Substitutions in a minibinder against 2-dehydro-3-deoxy-D-gluconate 5-dehydrogenase

Target sequence: MTSIFGHDLVMPYSASKGGVVQLTKSLATAWAKDNIRVNSILPGWIETDLTEPLRTEESFRERYELISARIPHGRWGTPDDMAGTAVFLAASASDYVTGVSIPVDGGYVAF

Starting binder sequence: SYEVTIINIKKLIKDENGREKYRLYLPIYKYDEEGYYEYEYELDYDDKVLEKVRNIVLRVLNQ

Structure prediction before any mutation:
Amino acid sequence: MTSIFGHDLVMPYSASKGGVVQLTKSLATAWAKDNIRVNSILPGWIETDLTEPLRTEESFRERYELISARIPHGRWGTPDDMAGTAVFLAASASDYVTGVSIPVDGGYVAF
Amino acid sequence: SYEVTIINIKKLIKDENGREKYRLYLPIYKYDEEGYYEYEYELDYDDKVLEKVRNIVLRVLNQ
């Protein structure tokens, strides 16, 4: 059990993207009266050390090309691409934004 | 399958001068084929908080 701004929360041990969307909505609506905003970011395909073999090894070339062809932006994301949205959601500029889960994926899930 | 989600929870409060600011709680969840990882950060809103948020996201996603 975690106390967040005076509210007890049992953090979900299984935070799939679908579960995070529902949690985001539930917490945002429940905590709005306490001036708490709750939003989330759902990253797409990101260039990280974990995905490096998929992006570089010949045995994965066709899978890499299929994934990449489904990203309308035309490239994989980077950690920097995620950070900007996180900064926006932390900033006062997003004061009226609550209850949303934002895909930051170059258009992947819309395609 | 590799999934990452970032949750941004912030509370609007007033400082001692009546100016509005935020206090932040930033859980990040990662799933890979070996397990489930939680990273939790709690930050006071100061003149470096946005830089701290950026650096946390970069650090966790590059692990």

All structures and binding effects described here are predicted by computation, not measured in a laboratory.

Round 1. What happens if Asn8, on the binder's first strand, changes to Leu?

Prediction: Computed binding goes up. Asn8 hydrogen bonds to the backbone of target Ala86 and touches Leu89. Leucine gives up that bond but lies against both Leu89 and Ala90, keeping the backbone pairing with target Asn39. This patch seems to suit a hydrophobic side chain. The variant becomes the parent sequence, the best design so far, on which further substitutions are made.

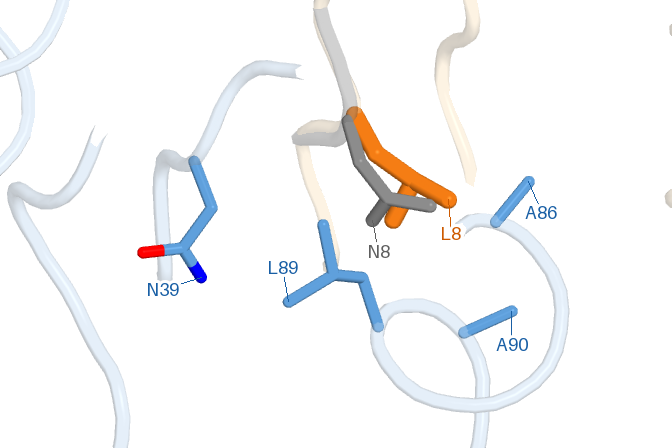
Asn8 to Leu near target Asn39, Ala86, Leu89 and Ala90, with the old side chain gray, the new one orange and target residues blue. Each close-up shows one of several predicted models, with close polar atoms joined by dashes; the text follows the consensus of the predictions, so the two can differ.

Round 2. Along the same strand, what does Lys11 to Arg do?

Prediction: The substitution is predicted to be tolerated, without a gain. Both side chains rest on target Phe5 and Ile36. Arginine adds hydrogen bonds to the backbone of Phe5 and Asp34, but binder Lys10 loses its salt bridge to target Asp95, which may offset them. Lys11 stays.

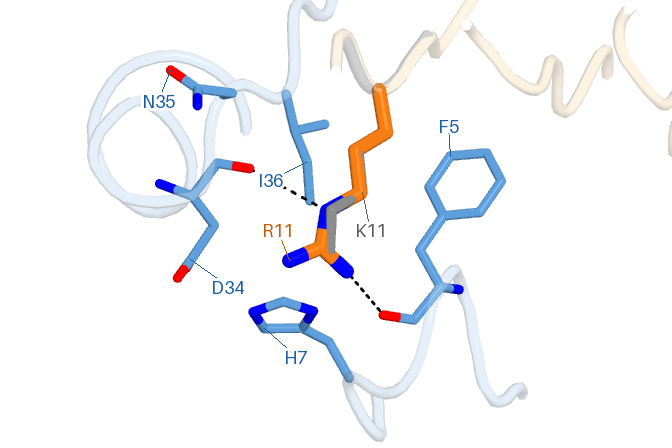
Lys11 to Arg beside target Phe5, Asp34 and Ile36.

Round 3. In the binder's helix, how does Val53 to Ile fare?

Prediction: Computed binding is essentially unchanged. Valine touches target Ala86 and Ala90, while isoleucine, though larger, touches only Ala86. The parent sequence keeps valine.

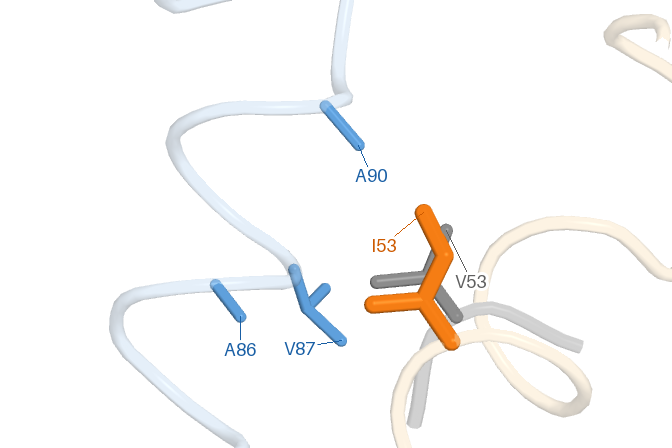
Val53 to Ile facing target Ala86 and Ala90.

Round 4. And Val53 to Thr?

Prediction: This is expected to hurt, so Val53 remains. Threonine has nearly valine's shape and still meets target Ala86 and Ala90, but it replaces a methyl with a hydroxyl. A polar group is probably costly against these nonpolar side chains.

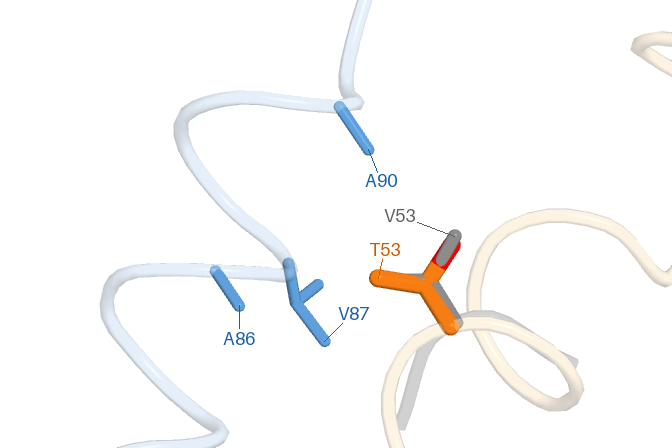
Val53 to Thr facing target Ala86 and Ala90.

Round 5. What comes of combining Lys11 to Arg, Leu12 to Lys and, on the second strand, Tyr22 to His?

Prediction: The combination is predicted to stabilize the complex, and all three enter the parent sequence. Arg11 still rests on target Phe5 and Ile36, and Lys12 preserves the backbone pairing with Asn35. His22 gives up tyrosine's contacts with target Ser92 and Asp95, while binder Lys10 and Tyr45 gain hydrogen bonds to the backbone of target Ala90. Arg11 alone was neutral, but no single substitution can be credited.

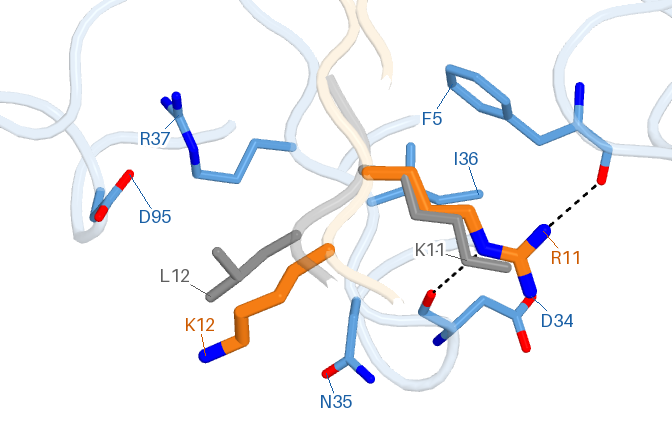
Lys11 to Arg and Leu12 to Lys near target Phe5, Asn35 and Ile36.

Round 6. How does the second strand respond to Arg23 to Gln?

Prediction: The change is expected to make little difference. Either side chain lies against target Phe5, so this contact appears not to need a positive charge. Arg23 is retained.

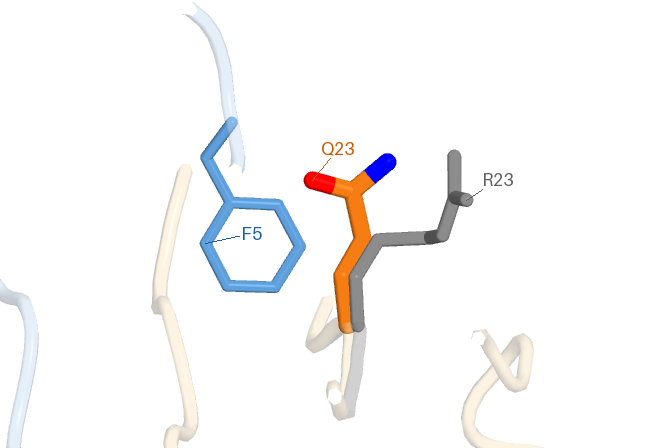
Arg23 to Gln beside target Phe5.

Round 7. What about Arg11 to Lys and Tyr25 to Leu in the strands, with Arg54 to Gly in the helix?

Prediction: Together they are predicted to weaken binding, and none is kept. Lys11 holds on to target Phe5 and Ile36, and Leu25, like the tyrosine, meets Ile4 and Phe5. Gly54 forfeits the salt bridge to target Asp80 and only grazes Ala83 and Val87. That loss and glycine's poor helix propensity are plausible causes, though neither is tested alone.

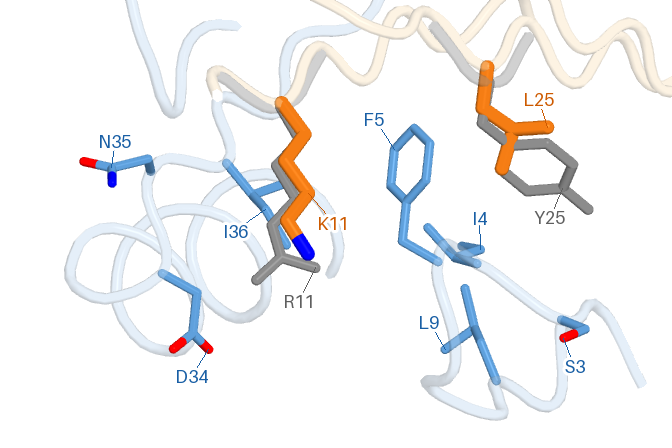
Arg11 to Lys and Tyr25 to Leu near target Ile4, Phe5 and Ile36.

Round 8. Where do Leu8 to Ile, Arg11 to Lys and the helix substitution Leu58 to Arg lead?

Prediction: Computed binding holds about level, leaving the parent sequence as it is. Ile8 trades target Ala86 for Ile41 while keeping Leu89 and Ala90, and Lys11 makes the same contacts as arginine. Arg58 loses leucine's contacts with target Pro79 and Ala83 but takes over the Asp80 salt bridge from binder Arg54. Either helix position can evidently reach that charge.

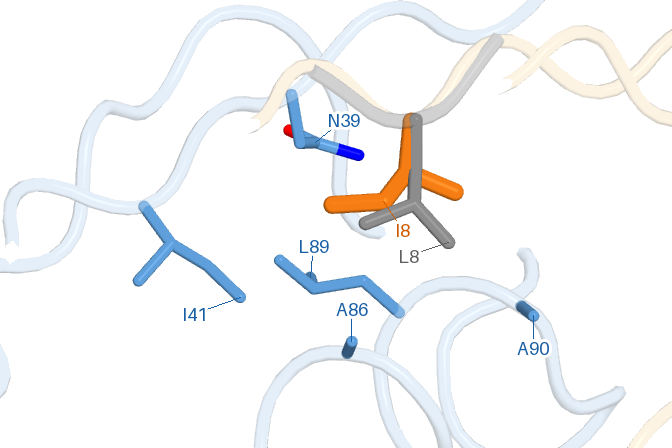
Leu8 to Ile among target Ile41, Ala86, Leu89 and Ala90.

Round 9. On the third strand, what is the effect of Glu42 to Ser?

Prediction: It is predicted to be neutral and is not adopted. Glutamate only brushes target Phe5 and serine makes no lasting contact, so there is probably little to lose here.

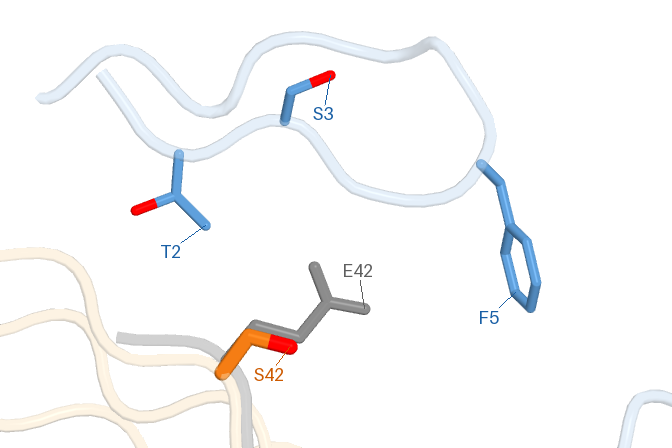
Glu42 to Ser near target Phe5.

Round 10. What follows from Leu8 to Tyr, Lys12 to Arg and, on the third strand, Tyr36 to Phe?

Prediction: The set is predicted to be severely damaging and is dropped. Tyr8 keeps leucine's contacts and reaches target Ile41, which binder Ile6 stops packing against. Arg12 loses the backbone pairing with target Asn35, and Phe36 loses the contact with target Tyr13. This round cannot apportion the blame.

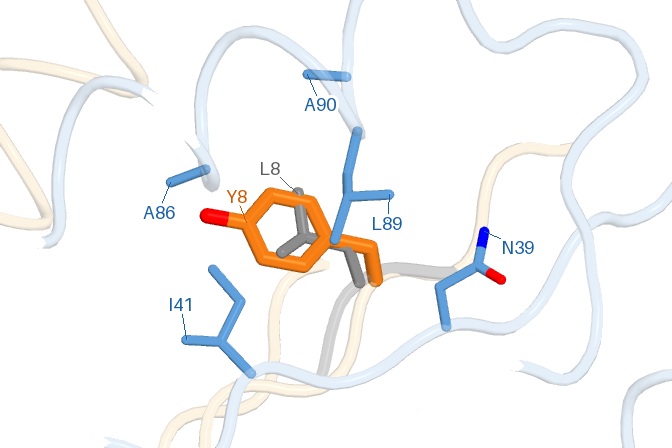
Leu8 to Tyr among target Ile41, Ala86, Leu89 and Ala90.

Round 11. What does Leu8 to Tyr do by itself?

Prediction: Computed binding goes down sharply, so this substitution suffices for a large loss. Tyrosine gains target Ile41 and loses Ala90, and binder Ile6 again loses its side-chain contact with Ile41. The ring may be too bulky for the space. Leu8 stays.

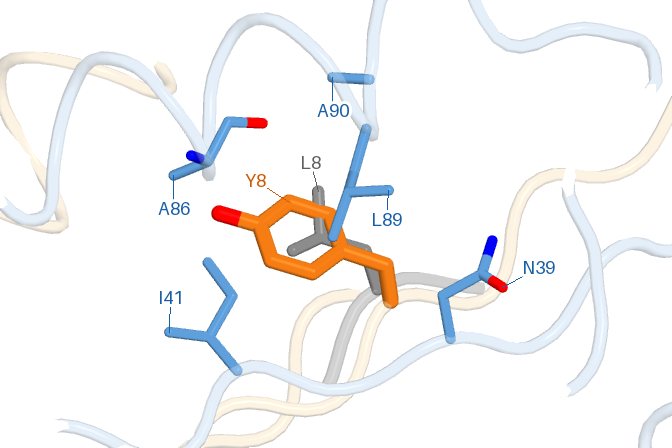
Leu8 to Tyr, made alone, near target Ile41, Ala86 and Leu89.

Round 12. On the second strand, how does Asp32 to Met turn out?

Prediction: It is predicted to destabilize the complex greatly, and Asp32 is kept. Aspartate hardly meets target Leu50, whereas methionine packs against it, seemingly a good match. Elsewhere some contacts form and others vanish, including the hydrogen bond from binder Tyr45 to target Ala90. The contacts do not readily explain so large a loss.

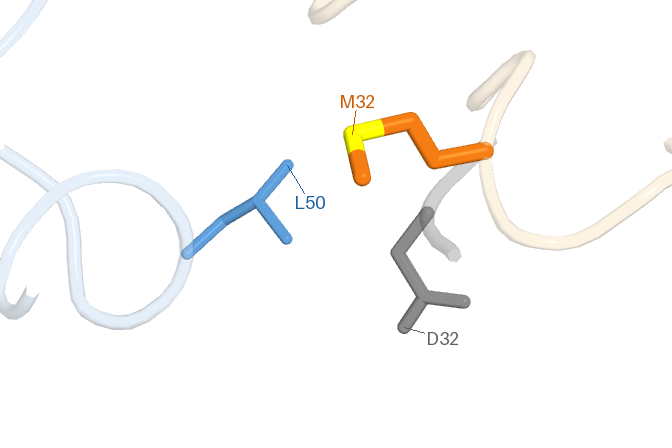
Asp32 to Met beside target Leu50.

Round 13. What about Leu8 to Phe?

Prediction: This is expected to hurt badly and is set aside. Like tyrosine, phenylalanine reaches target Ile41 and loses Ala90, while binder Ile6 loses its packing on Ile41. With no hydroxyl present, the ring itself is the likely problem.

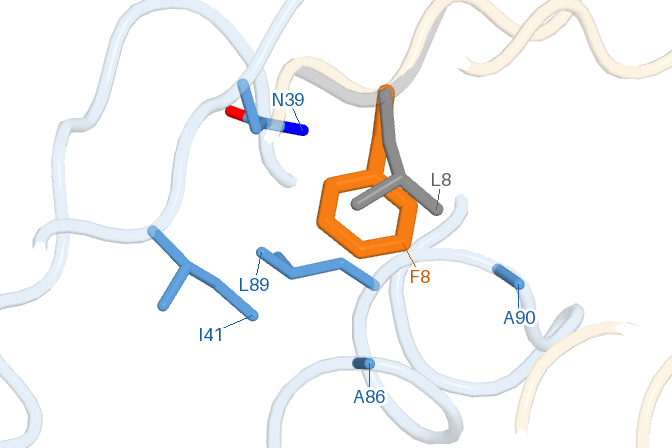
Leu8 to Phe near target Ile41, Ala86 and Leu89.

Round 14. Back on the second strand, what does Pro27 to Tyr bring?

Prediction: The substitution is predicted to be advantageous, and Tyr27 joins the parent sequence. Proline has no stable contact with the target, whereas tyrosine lies against its Thr2, Ile4 and Leu9. The ring probably covers a largely hydrophobic surface that proline cannot reach, and removing proline may also suit the strand.

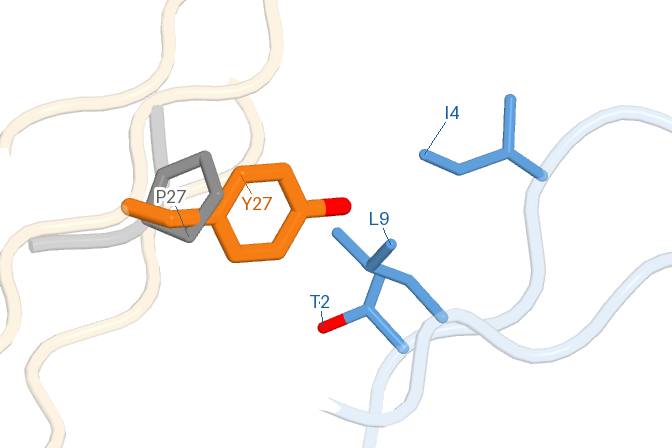
Pro27 to Tyr near target Thr2, Ile4 and Leu9.

Round 15. Early in the first strand, what happens with Val4 to Phe?

Prediction: Computed binding scarcely moves. Both residues rest on target Pro43, so the ring seems to fit without finding a new partner. Val4 remains.

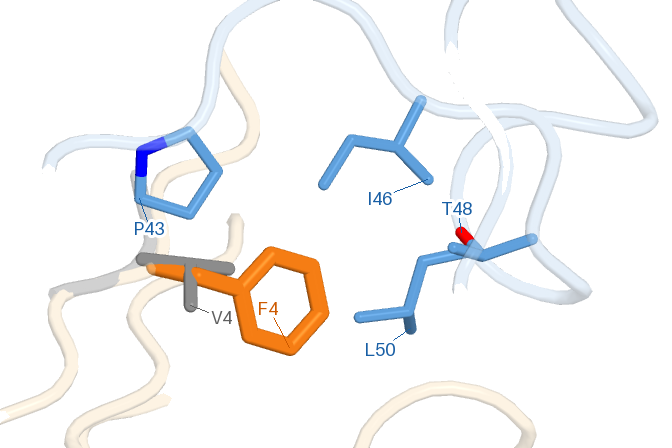
Val4 to Phe beside target Pro43.

Round 16. And how does Leu8 to Trp fare?

Prediction: It is predicted to weaken binding greatly and is not kept. Tryptophan retains target Leu89 and Ala90, adds Ile41 and Ala86, and hydrogen bonds to the Ala86 backbone. Yet binder Ile6 again loses its packing on Ile41, and Val57 and Tyr27 lose target Met82 and Leu9, respectively. Crowding probably outweighs the added contacts.

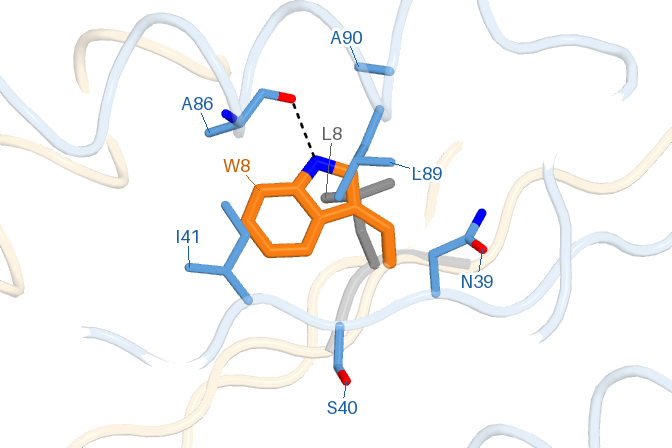
Leu8 to Trp among target Ile41, Ala86, Leu89 and Ala90.

The best design overall comes from round 14 and is predicted to bind far better than the start. It carries Asn8 to Leu, Lys11 to Arg, Leu12 to Lys, Tyr22 to His and Pro27 to Tyr.

Final binder sequence: SYEVTIILIKRKIKDENGREKHRLYLYIYKYDEEGYYEYEYELDYDDKVLEKVRNIVLRVLNQ

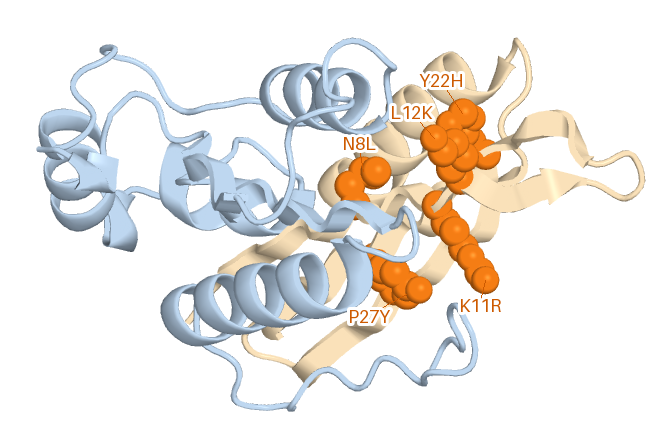
The final complex, with the target pale blue, the binder pale orange and side chains that differ from the start as orange spheres.

What, then, does this target want? The predictions favor a binder strand whose positions 6, 8, 10 and 12 pair through their backbone with target Ile41, Asn39, Arg37 and Asn35. Position 8 does best with a medium aliphatic side chain against target Leu89 and Ala90: leucine is preferred to asparagine, and isoleucine is tolerated in combination. Position 27, by contrast, benefits from a tyrosine ring over target Thr2, Ile4 and Leu9.

In the helix, binder Leu50, Val53, Val57, Leu58 and Leu61 cover the target's surface from Pro79 to Ala91. The predictions favor valine or isoleucine at 53 and, less certainly, an arginine within reach of target Asp80. They argue against aromatic rings at 8, threonine at 53, methionine at 32 and, tentatively, glycine at 54.